# Mutating a minibinder against a Bacteroidota OmpH protein

The target, an OmpH family outer membrane protein from Bacteroidota: MKKLIVLIALSIPFHLAAQTQKIGHADWVYIFSKMPEMKEIQSVLKTHEAQLTGQLETKKRDWDTKYKAFQSLPSTTPETIKKDKQDELAFLEENMRKFHVEAQQYLQKKESELMAPVFDKVGKAIEAVAKENGFAYIINPQVTGGGDVLLFADEQYNISNLVLRKMGITPVLTQPE

The starting 72-residue minibinder: SARRFIFFFYNREPTDAEVERLRREARRRGREIYPDEPDVGANLISRWKLRGGQYAVSIAVYPASLSDLFGN

The two are predicted to dock like this:
Amino acid sequence: MKKLIVLIALSIPFHLAAQTQKIGHADWVYIFSKMPEMKEIQSVLKTHEAQLTGQLETKKRDWDTKYKAFQSLPSTTPETIKKDKQDELAFLEENMRKFHVEAQQYLQKKESELMAPVFDKVGKAIEAVAKENGFAYIINPQVTGGGDVLLFADEQYNISNLVLRKMGITPVLTQPE
Amino acid sequence: SARRFIFFFYNREPTDAEVERLRREARRRGREIYPDEPDVGANLISRWKLRGGQYAVSIAVYPASLSDLFGN
Repeated sequence: MKKLIVLIALSIPFHLAAQTQKIGHADWVYIFSKMPEMKEIQSVLKTHEAQLTGQLETKKRDWDTKYKAFQSLPSTTPETIKKDKQDELAFLEENMRKFHVEAQQYLQKKESELMAPVFDKVGKAIEAVAKENGFAYIINPQVTGGGDVLLFADEQYNISNLVLRKMGITPVLTQPE
Repeated sequence: SARRFIFFFYNREPTDAEVERLRREARRRGREIYPDEPDVGANLISRWKLRGGQYAVSIAVYPASLSDLFGN
């Protein structure tokens, strides 16, 4: 009787310690795909891209017009005039090259500015869901590098939909048509 | 029709060589996004340091007709 009670008492703390650590997982790409901010960001970037593309196309048309005019110069054209036209074309090419680089840098900076609060919002929501549900760790099973390949992740510990709900987003389920 | 973004995640900062491989992989996936386009461009947009020590790489993919304006 006493030996049996001592054996039971010694086993209980060991089982409780083994049951306290939970590991969840979250899919960032899936979460982004459900966030309305992603559509808003895409729309803003599309508008800026269209404006920059339009200006670059205008510069390309101007260059093309002047190049065709240069190719049509009479063979009797003085070399000083040919040189002036060649210098003008080179200047326009350099302007287009600089504009292209600056436009690309602007779009990268704009994307970074618009995405930064989205990454922060999702990161905060993951932390909150983890704390509220007693998870010790949240992993991303879809990493490309710098981590081990996961062979199994139990779907009951997938917190992605909880993260969406924490942000006020209800996932729309696929419906047959 | 417009640019779309593909995100890749790392548990450490990716190397420049790894990022270049991601750009090529994103271009390959972009052919699925734009199945009716003859060719697709891909360009690095940004690298991100995230909360919890993860990193993200965002790569734009776009139809080939746009690559002459923004792709190199």

The site combined a hydrophobic helical surface (target W28, F32, M38, M115, F119), polar helical stretches including target E49, Q104 and E127, and a loop around target T144 and G145. The binder met it with strands and loops.

All structures and outcomes here come from computation, not experiment. Each design was built on, and compared with, the best so far: the incumbent.

## F7→Q + L69→I

Relative to the starting binder, F7→Q + L69→I was predicted to strongly disfavor complex formation. No reliable pose emerged. Binder F7 had lain against target F32, M38, M115 and F119, an unlikely home for a polar amide, while L69 had touched target T53, L56 and K60. The pair could not show which mutation was responsible.

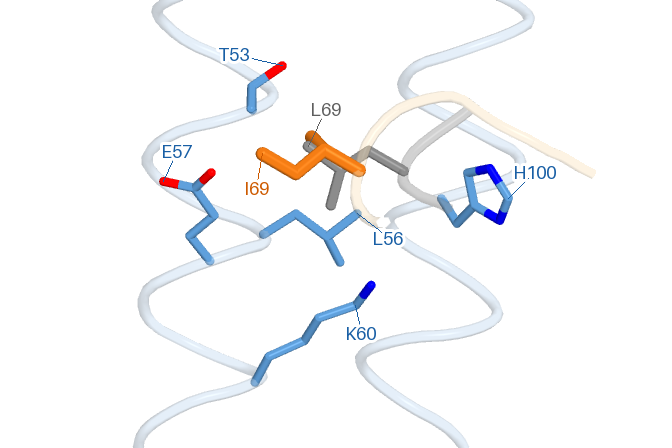
L69→I, overlaid on the earlier pose near target T53, L56, K60 and H100, with the old side chain gray, the new one orange and target residues blue. Here and below, any dashes link polar atoms that lie close in one sampled model; the text follows the consensus of the predictions, so the two can differ.

## L69→M

With L69→M, the target was expected to find the binder an essentially unchanged partner. Methionine still touched target K60 but gave up T53, L56 and a backbone hydrogen bond to H100. This loop position apparently had some tolerance, and the starting binder stayed.

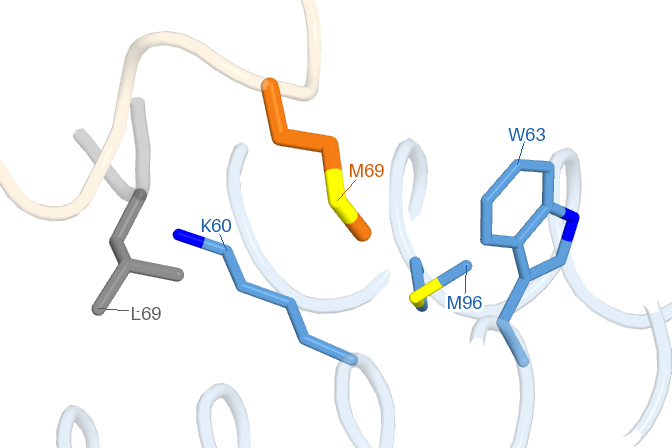
L69→M near target K60, W63 and M96, with the old binder overlaid on the new pose.

## L44→I + R51→K

L44→I + R51→K made predicted binding weaker and was dropped. Binder R51 had formed salt bridges with target D120 and E127; lysine kept only the latter, perhaps because its amine spans less than arginine's guanidinium. Position 44 also lost its backbone hydrogen bond to target Q108, so either mutation could have mattered.

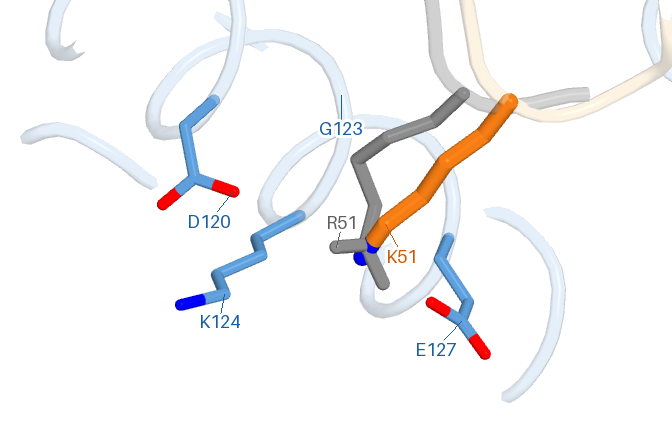
R51→K beside target D120, G123, K124 and E127.

## F5→W + W48→Y

Carrying F5→W + W48→Y, the binder outperformed the incumbent in the model and replaced it. Binder F5 had touched target L45 and E111. The larger tryptophan also reached M38, I41 and Q42, and hydrogen-bonded to E111. Y48 preserved the old packing against target S112, M115, A116 and F119. The contacts suggest W5 as the source of the gain, though it was never tested alone.

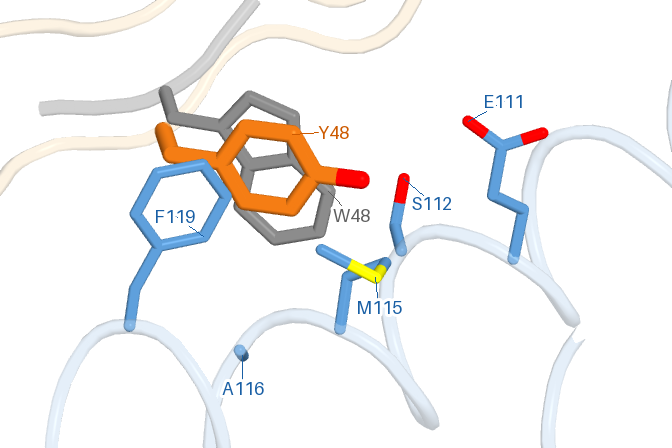
W48→Y beside target S112, M115, A116 and F119.

## Y48→L + R51→H

The computed outcome of Y48→L + R51→H was a large loss. Of the tyrosine's target partners, leucine retained only F119. Histidine, shorter than arginine and mostly neutral, replaced the salt bridges to target D120 and E127 with a hydrogen bond to E127. Binder F9 and N11 also lost backbone hydrogen bonds to target G145.

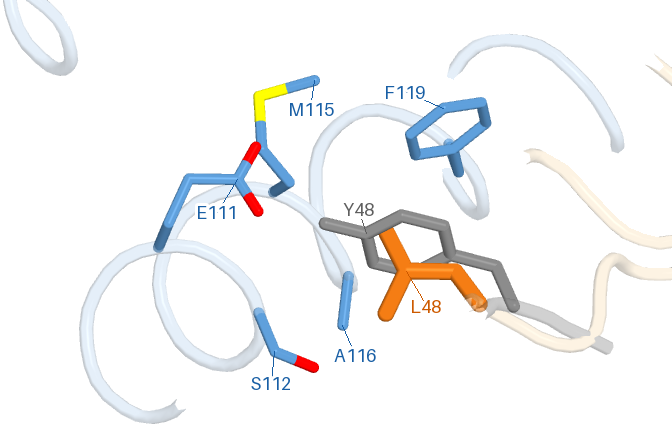
Y48→L near target S112, M115, A116 and F119.

## Y48→L + R51→N

Relative to the incumbent, Y48→L + R51→N seemed in the model to disfavor the complex heavily. Leucine held target M115, A116 and F119 this time, but asparagine only grazed D120, G123 and K124, and the G145 backbone bonds again disappeared. Both Y48→L designs removed an aromatic ring and a positive charge together, so their costs could not be separated.

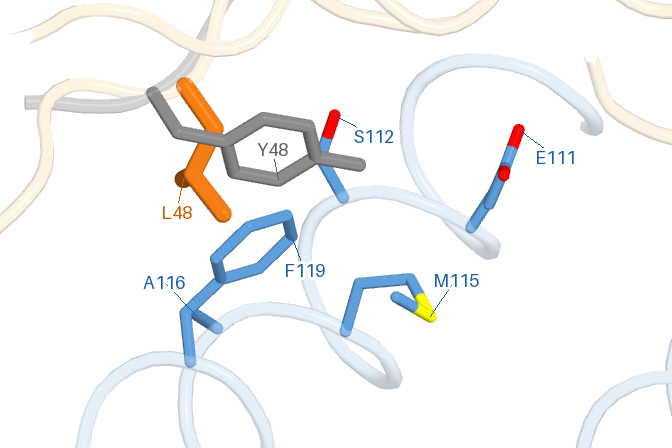
Y48→L with target E111, S112, M115, A116 and F119.

## S1→N + L50→N

Given S1→N + L50→N, the target was predicted to find the binder a far looser partner. The complex had no dependable pose. Binder S1 had made no stable target contact, whereas L50 had rested on target W28 and F119. A polar amide against those rings is the likelier cause.

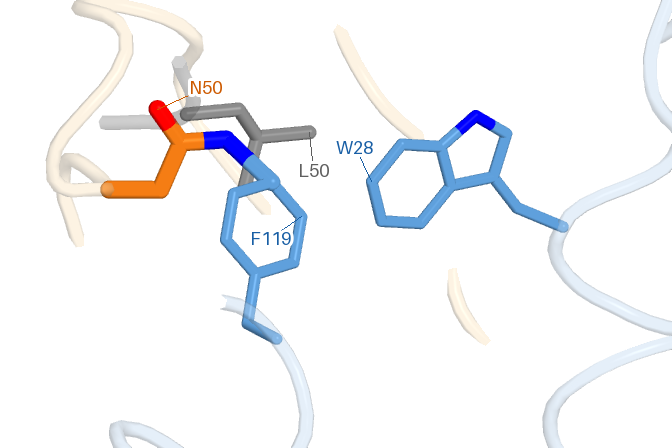
L50→N beside target W28 and F119.

## L69→I

L69→I alone made modelled binding stronger and was carried forward. Isoleucine kept target L52 and L56 and added T53, while losing packing on H100 and backbone hydrogen bonds to H100 and Q104. Binder R3 also regained packing on target E49. That trade does not clearly explain the gain, but the result points to F7→Q as the trouble in the first design, albeit on a different background.

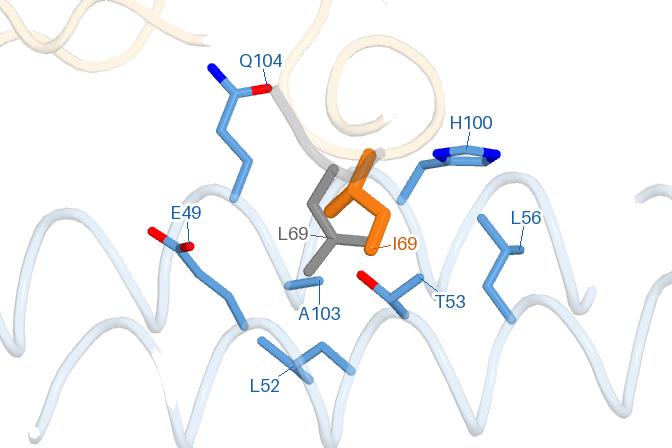
L69→I among target L52, T53, L56, H100 and Q104.

## Y10→F + F70→N

With Y10→F + F70→N, the binder was computed to underperform the incumbent. Binder F10 lay on target T144 and G145 just as tyrosine had. At position 70, a ring packed against target E49 and L107 gave way to an amide hydrogen-bonded to E49, possibly a poor exchange for the lost hydrophobic contact.

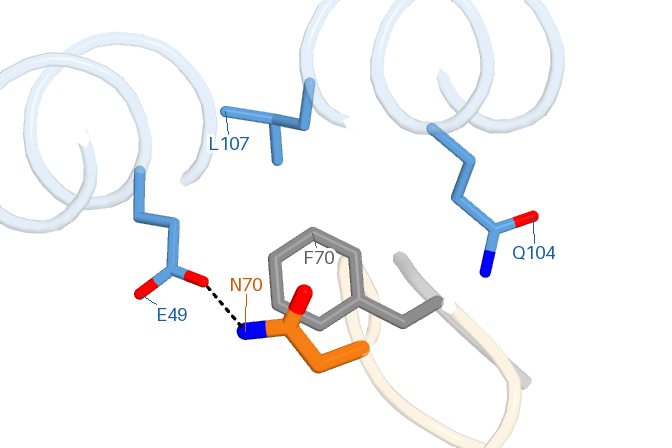
F70→N near target E49, Q104 and L107.

## Y10→F

The predicted outcome of Y10→F alone was no real change, and tyrosine stayed. Either ring packed against target T144 and G145, so the hydroxyl seemed dispensable. This implicated F70→N in the previous loss.

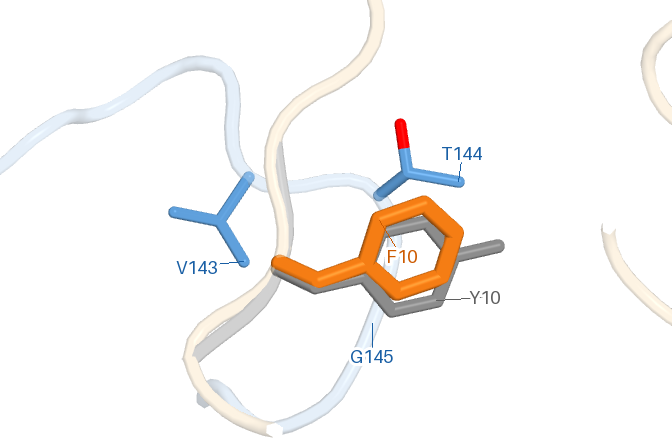
Y10→F beside target V143, T144 and G145.

## F7→L + F8→L

Compared with the incumbent, F7→L + F8→L was predicted to disfavor complex formation strongly. Binder L7 reached target F32 but no longer M38, M115 or F119, and N11 lost its hydrogen bonds to the target loop. Binder F8 had only brushed target T144, and L8 made no lasting contact. An underfilled pocket at position 7 is the simplest reading, although F8 might have supported the binder's fold.

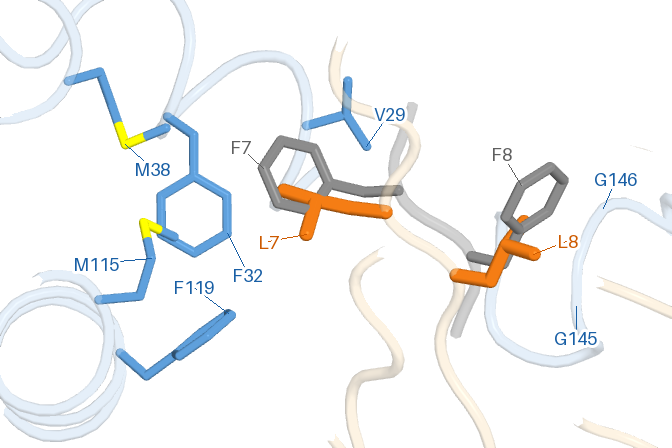
F7→L + F8→L with target F32, M38, M115, F119, G145 and G146.

## F9→H + L44→Y

F9→H + L44→Y was expected to give the target a much looser partner. The smaller, more polar histidine kept target W28 and the backbone bond to T144, but lost F119, N140, V143 and the bond to G145. Binder Y44 packed against target Q104, Q105 and Q108, where leucine had only skimmed Q104. The pose also shifted, and binder R3 lost its hold on target Q42 and E49.

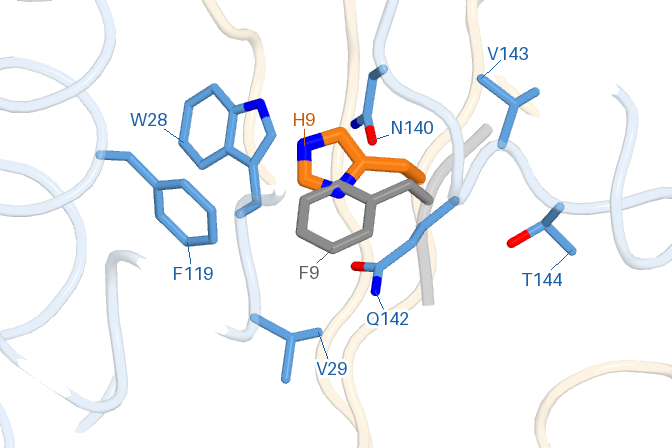
F9→H near target W28, F119, N140, V143 and T144.

## L44→Y + F70→N

L44→Y + F70→N made predicted binding stronger, and this design became the incumbent. Binder Y44 lay across target Q104, L107 and Q108. N70 left L107 but hydrogen-bonded to E49 and, through its backbone, to Q104. Tyrosine plausibly covered the surface that F70 vacated, which would explain why F70→N had fared differently before. The result also cast suspicion on F9→H in the preceding design.

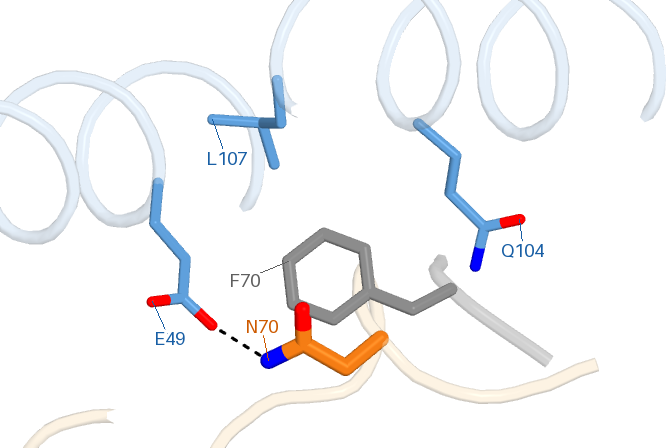
F70→N with target E49, Q104 and L107.

## R3→H + L50→M

Bearing R3→H + L50→M, the binder fell far below the incumbent in the model. Histidine kept the backbone bond to target Q42 and packed on Q42 and L45, but lost the salt bridges to E49 and E111. Binder M50 retained target W28 and F119. Lost charge pairing is a plausible cause, though methionine may have contributed, since binder F9 also slipped off target F119.

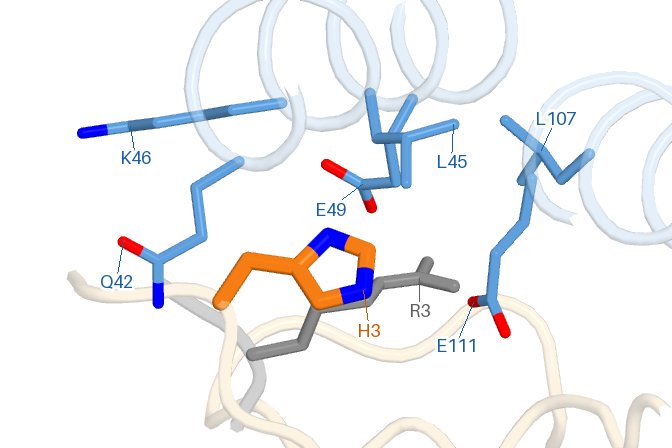
R3→H near target Q42, L45, E49 and E111.

## F7→W + D68→N

The computed outcome of F7→W + D68→N was a large loss. Despite its size, binder W7 touched only target M115 and F119, missing F32 and M38, which suggests a poor fit. N68 removed a like-charge approach to target E57, but also the salt bridge to K60 and the backbone bond to H100. Neither mutation was isolated.

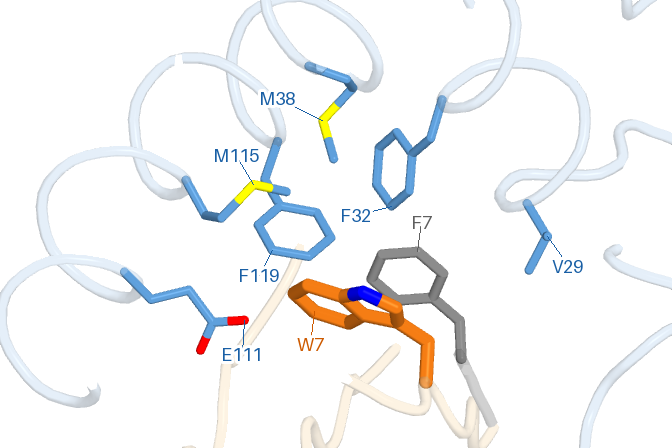
F7→W among target F32, M38, M115 and F119.

## What the target wants

The best design carried F5→W, L44→Y, W48→Y, L69→I and F70→N. Its modelled interface was confident, and it was predicted to bind far better than the starting binder.

Its sequence: SARRWIFFFYNREPTDAEVERLRREARRRGREIYPDEPDVGANYISRYKLRGGQYAVSIAVYPASLSDINGN

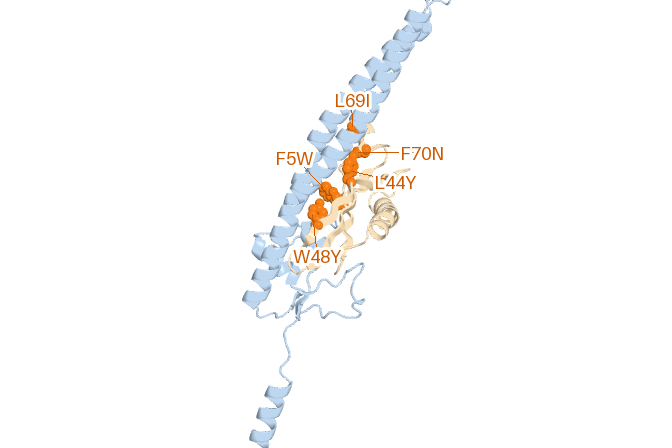
The final complex, with the target pale blue, the binder pale orange and the side chains changed from the start as orange spheres.

The predictions favor a hydrophobic core of binder W5, F7, F9, Y48 and L50 over target W28, F32, M38, M115 and F119, with binder residues 9 to 11 bonding to the target loop's backbone. Around it, they favor arginine at binder 3 and 51, facing target E49/E111 and D120/E127, and isoleucine at 69. Asparagine at binder 70 was favored only alongside Y44, which covered target L107. Position 10 accepted tyrosine or phenylalanine.

The predictions argue against replacing binder F7, putting polar side chains at 9 or 50, shrinking 48 to leucine, or giving up either arginine. These warnings all come from paired mutations, so each remains an inference.